The starting design is an antibody Fv that sits against a DUF6957 family protein from Pseudomonas, mainly through the loops of its heavy chain (HC), with a few contacts from its light chain (LC). All structures and binding effects here are computed, not measured, and may be mistaken.

Target: MSQRFPQKPYCLIRDWTIFHIEVTADELSKVHATGQLPMVVFAHSVAEDSQGRFERGDWVRSTMCTSFNEGVLFETRNTVYALIGPGHEQPATLKEVFSFC

Starting design: VH: QVQLQQSGPRLVRPSQTLSLTCAISGDSINSDVQIWSWIRQSPSRGLEWLGRTYVVQPSQNDYAVSVKSRITVNPDTSRNQFTLQLNSVTPEDTALYYCAREPVKEFGSPGFYFDYWGQGTLVTVSS VL: QSALTQPASVSGSPGQSITISCTGTSSDGVNINYVNWYQQHPDKAPKVLLYEVSKRASGVSSRFSGSKSGNTASLTISGLQAEDQADYHCSSIDSDLRVVFGGGTKLTVL

The predicted pose of the binder on its target:
């Protein structure tokens, strides 16, 4: 049986890290006002990308999370990231997240 | 299409505060993890990056070492704009000031370049 | 002094290829892998040509190409045209993600 493709691009990632952005109460309110959560996911290993957006040897850093369902689907405005296998979670500032280049 | 429209005074007296505004159309200042910068240009120093705002976390803004004691970049999400405030100006701050967008990409290439620029504001600091 | 060094000027004739260099020093922590190039015509804002050394921005002619070797990035303009006469700026980042511009290069088309 064929399955429906998601309406949004998807990306399967391994060896992922979720960064929880260290926000104040005021900053959190601003993040929530845009329909987002203060979370970004990073991975060095892309298993599959529905649109071929990533080249071999590339890493991925998501934009801000809009939804994190069941601990496995990390959704942003542009992409659904499927978290494959084990990973890590840690706090960070936005500047620290951008320093991973 | 994205446009950055600058406004602000063109003449500022020494020791005063220079304030410039960059209004954004065709994009939202906080629609994604976008970064917004101020850059200036003078004949003696060429292009000089001044600072950036991360919008969501202004406390984490980056500023050039040469101005970090005098500069503030403030996002205003309700007006879809961001501002430059440079205190205690001297004639050495006379320059053409630009605002610019620093795009953040969702794949293995980091940003760190400016794809959209404002039209420029020539600010003269003199008595 | 800028942590990125460019020649003050270069010149070429129509149809020739020219190269503009942008040299960093390891002591300043400038990351040569993230060199960007901008073209600036008189009275205009800079326009990005290349980012990340060799990637062309949208709509930029393939006559513009970029490369690096050691601590030097290079912009090459092939098939030089009169409208290529402009100022050219390189930029990159330091270890604190601060942006550094080169001093700029004036290209004259003879």
């Amino acid at each position: 049986m064929s399955q429906r493709f998601p309406q949004k691009p998807y990306c399967l990632i391994r060896d992922w890290t979720i960064f929880h952005i260290e926000v104040t109460a005021d900053e959190l309110s601003k993040v929530h006002a845009t329909g987002q959560l203060p979370m970004v996911v990073f991975a060095h290993s892309v298993a599959e990308d529905s649109q071929g957006r990533f080249e071999r040897g590339d890493w991925v850093r998501s934009t801000m999370c809009t939804s994190f369902n069941e601990g496995v689907l990390f959704e942003t405005r542009n992409t659904v990231y499927a978290l494959i296998g084990p990973g890590h979670e840690q706090p960070a500032t936005l500047k620290e997240v951008f320093s991973f280049c | 299409q994205v446009q950055l429209q600058q406004s602000g005074p063109r003449l500022v007296r020494p020791s005063q505060t220079l304030s410039l505004t960059c209004a954004i159309s065709g994009d939202s200042i906080n629609s994604d993890v976008q970064i917004w910068s101020w850059i200036r240009q003078s004949p003696s120093r060429g292009l000089e990056w001044l600072g950036r705002t991360y919008v969501v976390q202004p406390s984490q803004n980056d500023y050039a070492v040469s101005v970090k004691s005098r500069i503030t970049v403030n996002p205003d999400t309700s007006r879809n704009q961001f501002t430059l405030q440079l205190n205690s100006v001297t004639p050495e701050d006379t320059a053409l000031y630009y605002c610019a967008r620093e795009p953040v990409k969702e794949f293995g290439s980091p940003g760190f370049y400016f794809d959209y620029w404002g039209q420029g504001t020539l600010v003269t600091v003199s008595s | 002094q800028s942590a990125l060094t460019q020649p003050a000027s270069v010149s070429g004739s129509p149809g020739q290829s020219i190269t503009i260099s942008c040299t960093g020093t390891s002591s300043d922590g400038v990351n040569i892998n993230y060199v960007n190039w901008y073209q600036q015509h008189p009275d205009k804002a800079p326009k990005v040509l290349l980012y990340e050394v060799s990637k062309r921005a949208s709509g930029v002619s393939s006559r513009f190409s970029g490369s690096k070797s050691g601590n030097t990035a290079s912009l090459t303009i092939s098939g030089l045209q009169a409208e290529d006469q402009a100022d050219y700026h390189c930029s990159s980042i330091d270890s604190d993600l601060r942006v550094v511009f080169g001093g700029g290069t004036k290209l004259t088309v003879l």

Numbering runs sequentially along each chain, not by an antibody scheme. Binder residues carry HC or LC, and unlabelled residues are the target's.

HC Val33, HC Ile35, HC Tyr54, HC Val104 and LC Leu97 gather around Phe98 on a target helix, beside a salt bridge between HC Asp62 and Lys95. In CDR-H2, HC Gln57 hydrogen-bonds to Glu27 and the backbones of Glu22 and Leu94. CDR-H3 stretches from the strand residues Thr76, Thr79 and Tyr81 to the terminal Cys101. This design is the first reference, and a variant replaces it only by ranking higher.

The first design, HC p.Asp32Tyr/p.Val104Phe, leaves predicted affinity about level. In CDR-H1, an aspartate that only grazes the target becomes a tyrosine resting on Val31. In CDR-H3, phenylalanine keeps valine's contact with Phe98 and also reaches Arg61 and Val97. The extra packing brings no net benefit.

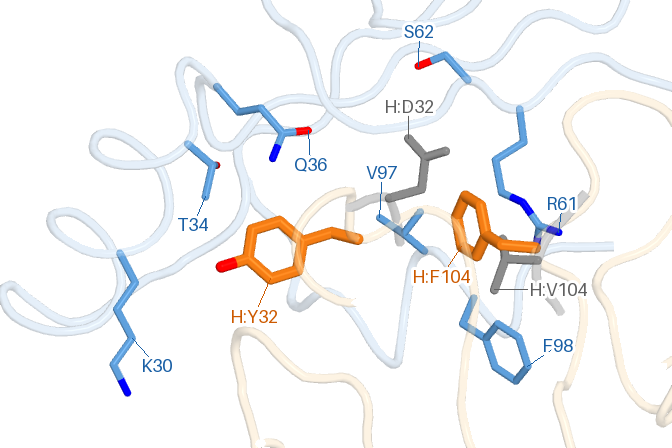
HC p.Asp32Tyr/p.Val104Phe, with old side chains gray, new ones orange and target residues, including Thr34, Arg61, Val97 and Phe98, blue. Throughout, dashed lines are the polar contacts of just the one model drawn; the text counts only contacts that most of the models share.

With HC p.Gln60Tyr in CDR-H2, predicted affinity decreases. Glutamine lies against Thr93, whereas tyrosine lies against Lys95. HC Tyr54 loses its own contact with that lysine, and HC Ile35 leaves Phe98, suggesting that the ring unsettles the packing along this helix.

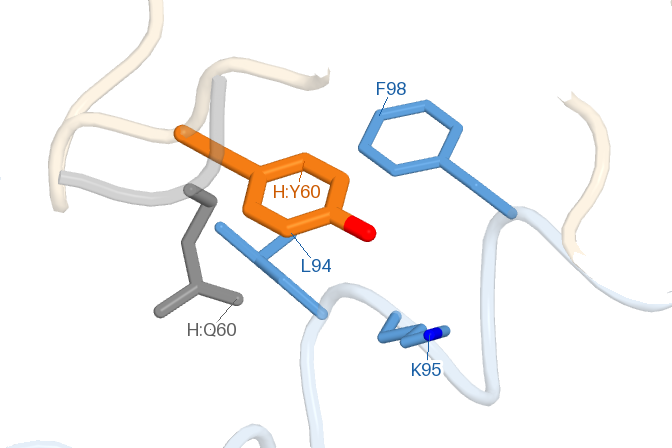
HC p.Gln60Tyr beside Leu94, Lys95 and Phe98, with the old binder laid onto the new pose.

HC p.Asp32Glu/p.Phe112Trp makes little difference to predicted affinity. The longer acid hydrogen-bonds to Asn78, and the larger CDR-H3 ring meets Phe98 instead of Cys101. HC Gly108 loses its backbone pairing with Trp59, so gains and losses may cancel.

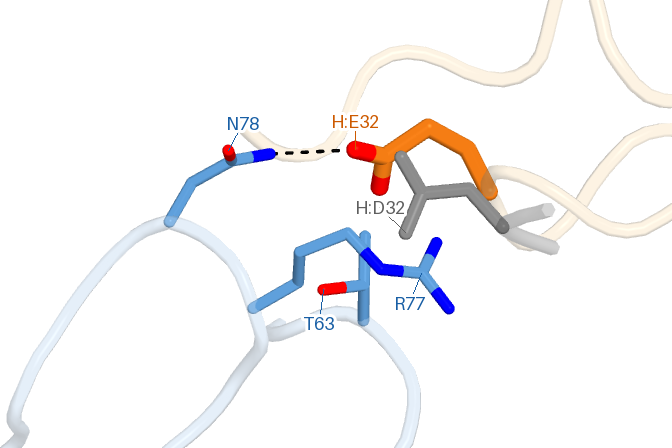
HC p.Asp32Glu with Thr63, Arg77 and Asn78.

For HC p.Val33Tyr/p.Tyr54Phe, predicted affinity again holds steady. The new CDR-H1 tyrosine retains valine's contacts with Thr63, Met64 and Phe98, adds Val40 and Leu94, and hydrogen-bonds to the Ser62 backbone. The CDR-H2 ring, now without its hydroxyl, stays on Lys95 and Phe98 but leaves Leu94. The starting design remains the reference.

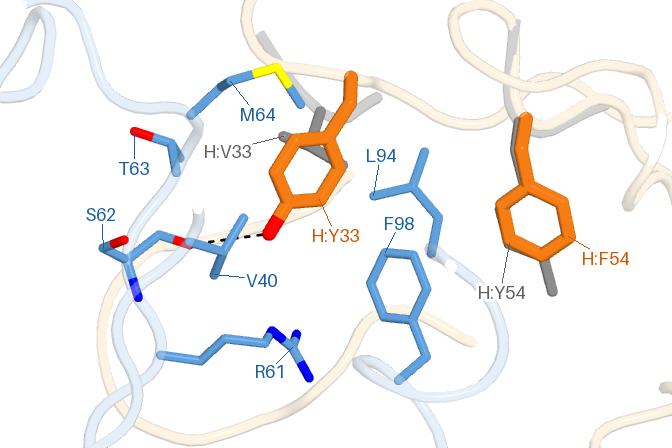
HC p.Val33Tyr/p.Tyr54Phe among Val40, Ser62, Met64, Leu94 and Phe98.

HC p.Pro58Ser/p.Pro110Arg increases predicted affinity. HC position 58 has little contact in either form. In CDR-H3, a proline resting on Cys101 gives way to an arginine that hydrogen-bonds to the Phe98 backbone, despite the like charge of nearby Arg61. The backbone of HC Lys105 also gains a bond to Arg61. These bonds may explain the gain, though neither mutation is tested alone. Both are carried forward.

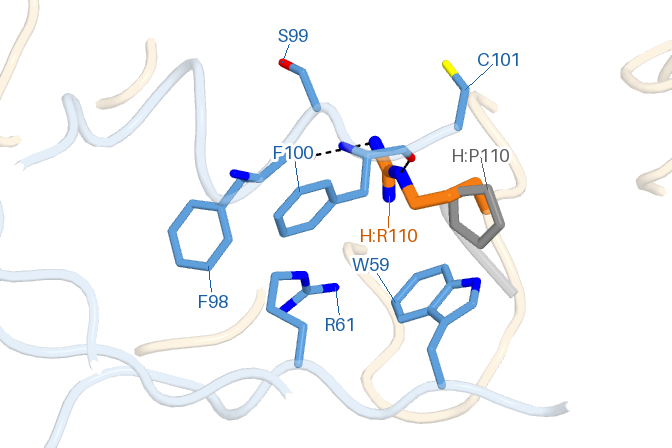
HC p.Pro110Arg near Arg61, Phe98 and Cys101.

On this background, HC p.Phe107Gly increases predicted affinity further and becomes the reference. The CDR-H3 phenylalanine, by now lying against Cys11, Arg53 and Val60, is removed, and glycine pairs backbone to backbone with Arg61. HC Glu106 gives up that same pairing and gains a hydrogen bond to Thr76. Glycine's small size and conformational freedom plausibly let the loop fit more comfortably.

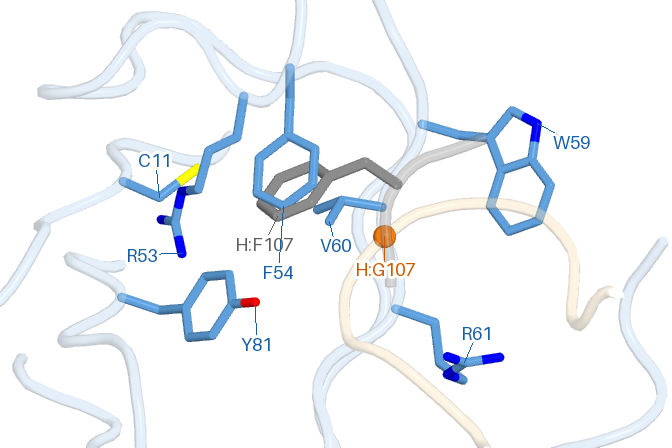
HC p.Phe107Gly with Cys11, Arg53, Val60 and Arg61.

Next door, HC p.Glu106Leu decreases predicted affinity sharply. Glutamate hydrogen-bonds to Thr63, Thr76, Thr79 and Tyr81, a cluster of hydroxyl-bearing residues well suited to a carboxylate. Leucine touches Phe54 and Ser62 and pairs its backbone with Arg61, but its side chain cannot accept hydrogen bonds, which probably accounts for the loss.

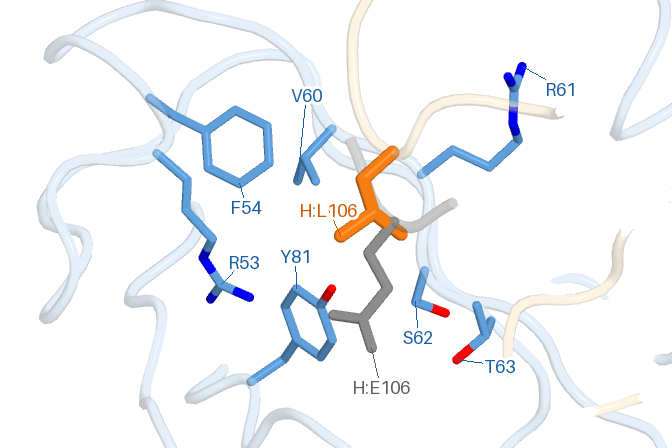
HC p.Glu106Leu among Phe54, Arg61, Ser62, Thr63 and Tyr81.

In the design HC p.Ser31Gly/LC p.Tyr34Arg, predicted affinity decreases. Glycine keeps serine's backbone bond to Gln36 and adds one to Arg77. In CDR-L1, packing against Cys101 is exchanged for a hydrogen bond to its backbone. Elsewhere, HC Asn30 and HC Asp32 lose bonds to Thr34 and Thr63, respectively. The cost could come from either chain.

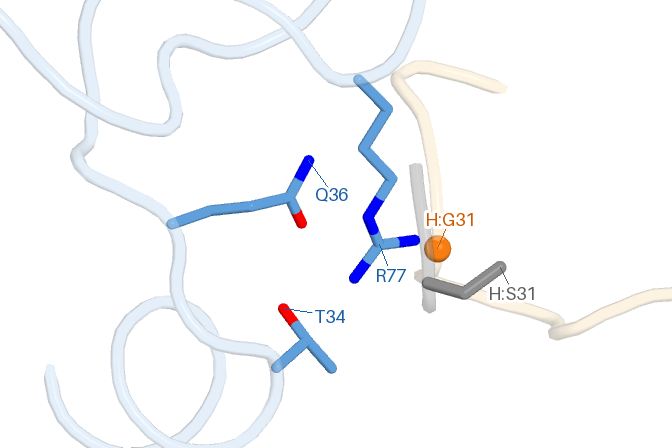
HC p.Ser31Gly beside Thr34, Gln36 and Arg77.

HC p.Ser31Thr/p.Gly107Arg also decreases predicted affinity. Threonine merely brushes Gln36, to which serine's backbone is bonded. Arginine leans on Phe54 but lacks glycine's pairing with Arg61. A new salt bridge between HC Asp32 and Arg77 apparently fails to make up for these losses.

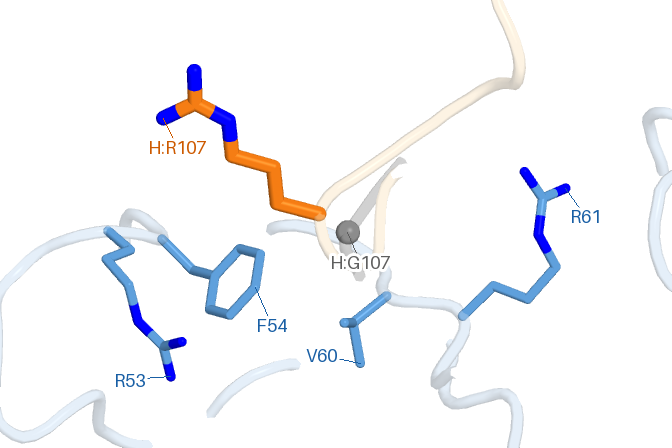
HC p.Gly107Arg with Arg53, Phe54, Val60 and Arg61.

The single mutation HC p.Glu106Asn brings a large decrease in predicted affinity. Asparagine is polar, but shorter than glutamate and uncharged, and within the hydroxyl cluster it bonds only to Tyr81. Polarity alone seems insufficient here: the site probably needs reach, charge or both.

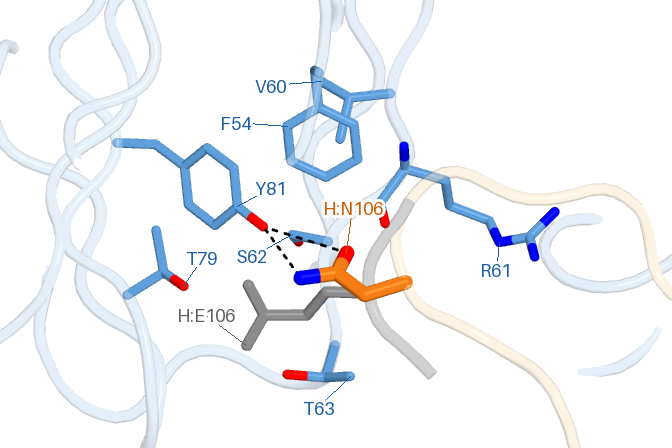
HC p.Glu106Asn near Thr63, Thr79 and Tyr81.

With HC p.Asp32Pro/p.Tyr54Ile, predicted affinity decreases steeply. In the current reference, the aspartate hydrogen-bonds to Thr63 and the Met64 backbone, whereas proline only skims Gln36 and Arg77. Isoleucine preserves tyrosine's contact with Lys95 and adds Leu94. Lost bonds and a constrained CDR-H1 backbone make proline a plausible cause, but the two effects cannot be separated.

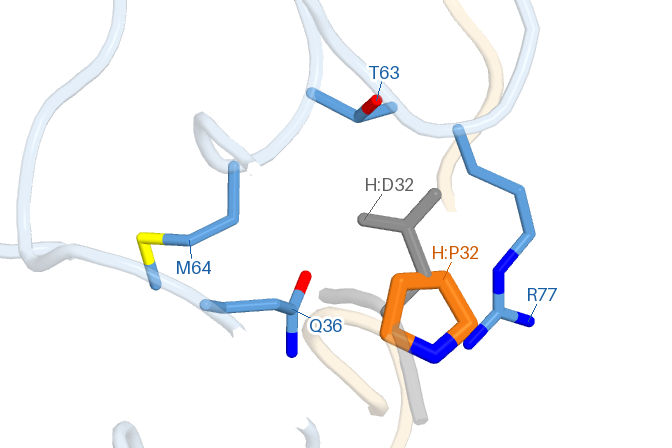
HC p.Asp32Pro with Gln36, Thr63, Met64 and Arg77.

HC p.Glu106Trp/p.Arg110His greatly decreases predicted affinity. Tryptophan spreads across Arg53, Phe54, Ser62, Thr79 and Tyr81, yet of glutamate's hydrogen bonds it retains only that to Tyr81. Histidine scarcely reaches Phe98 and loses arginine's bond to its backbone. Broad packing appears to be a poor substitute for these polar contacts.

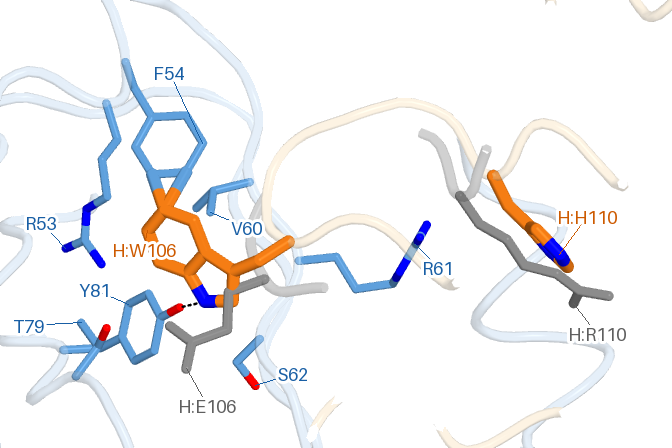
HC p.Glu106Trp/p.Arg110His with Arg53, Phe54, Arg61, Thr79 and Tyr81.

For HC p.Asp27Tyr/p.Tyr54Glu, predicted affinity increases, and both mutations join the reference. Their own contacts do not explain why. HC position 27, in CDR-H1, goes from grazing Arg77 to having no consistent partner, while HC position 54 leaves Lys95 and hardly meets Leu94. The effect may be indirect: HC Asp32 trades its bond to Thr63 for a salt bridge with Arg77, and the HC Val55 backbone gains a bond to Lys30.

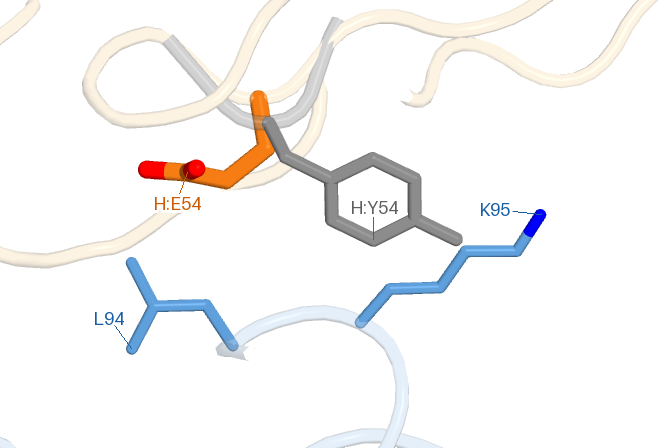
HC p.Tyr54Glu beside Leu94 and Lys95.

Against this reference, HC p.Gln60His/p.Arg110Leu decreases predicted affinity by a wide margin. Histidine forfeits glutamine's hydrogen bond and packing with Thr93. Leucine settles against Phe100, but its hydrocarbon side chain cannot replace arginine's bond to the Phe98 backbone. Each mutation removes a polar contact, and either or both may be responsible.

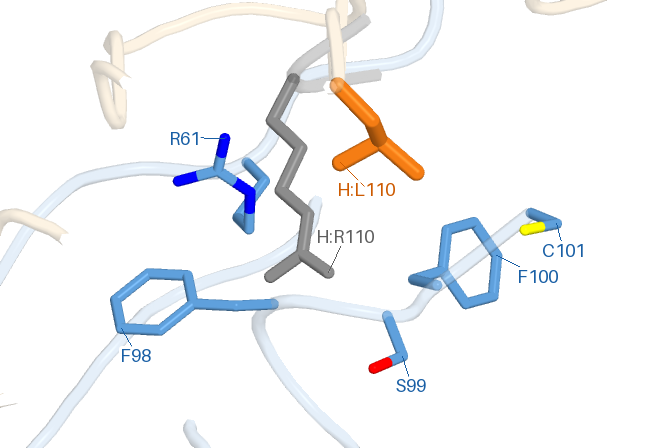
HC p.Arg110Leu near Arg61, Phe98 and Phe100.

HC p.Gly107Gln/p.Phe112Met produces a large decrease in predicted affinity. Glutamine contacts Phe54 and hydrogen-bonds to Asp58 but, like arginine at this position, lacks the backbone pairing with Arg61. Methionine makes no lasting contact where phenylalanine rests on Cys101, and LC Tyr34 leaves Cys101 too. The damage may therefore lie at two separate sites.

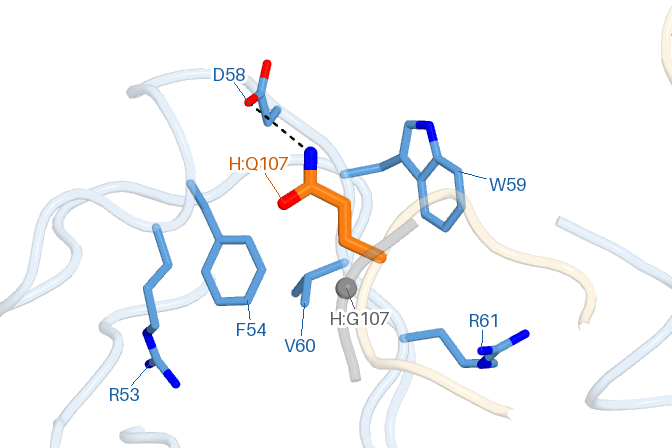
HC p.Gly107Gln with Phe54, Asp58 and Arg61.

The best design overall carries HC p.Asp27Tyr/p.Tyr54Glu/p.Pro58Ser/p.Phe107Gly/p.Pro110Arg, with the light chain unchanged. Its predicted affinity is far above that of the start, and its interface is modelled with confidence.

Final design: VH: QVQLQQSGPRLVRPSQTLSLTCAISGYSINSDVQIWSWIRQSPSRGLEWLGRTEVVQSSQNDYAVSVKSRITVNPDTSRNQFTLQLNSVTPEDTALYYCAREPVKEGGSRGFYFDYWGQGTLVTVSS VL: QSALTQPASVSGSPGQSITISCTGTSSDGVNINYVNWYQQHPDKAPKVLLYEVSKRASGVSSRFSGSKSGNTASLTISGLQAEDQADYHCSSIDSDLRVVFGGGTKLTVL

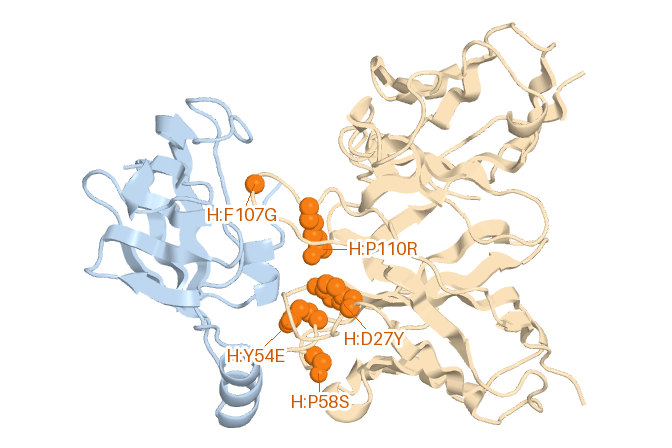
The whole final complex, with the target pale blue, the binder pale orange and the side chains that differ from the start as orange spheres.

Against this target, the predictions most clearly favor a glutamate at HC 106, bonded to Thr76, Thr79 and Tyr81, followed by a glycine at HC 107 that pairs with the Arg61 backbone. Evidence from paired mutations also supports arginine at HC 110, reaching the Phe98 backbone. Glutamine at HC 60, against Thr93, is preferred to tyrosine.

Around these, the best model keeps nonpolar HC Val33 and HC Val104 on Phe98, and aromatic HC Phe112 and LC Tyr34 on Cys101. HC Gln57 bonds to Glu27, while HC Asp32 and HC Asp62 form salt bridges with Arg77 and Lys95. None of these is tested in isolation, nor are the retained HC Tyr27, HC Glu54 and HC Ser58.

The predictions argue against hydrophobic or short neutral residues at HC 106, large side chains at HC 107 and, less certainly, proline at HC 32. Designs that add larger rings around Phe98 gain no predicted affinity, so well-placed hydrogen bonds and a close backbone fit appear to serve this surface better than added bulk.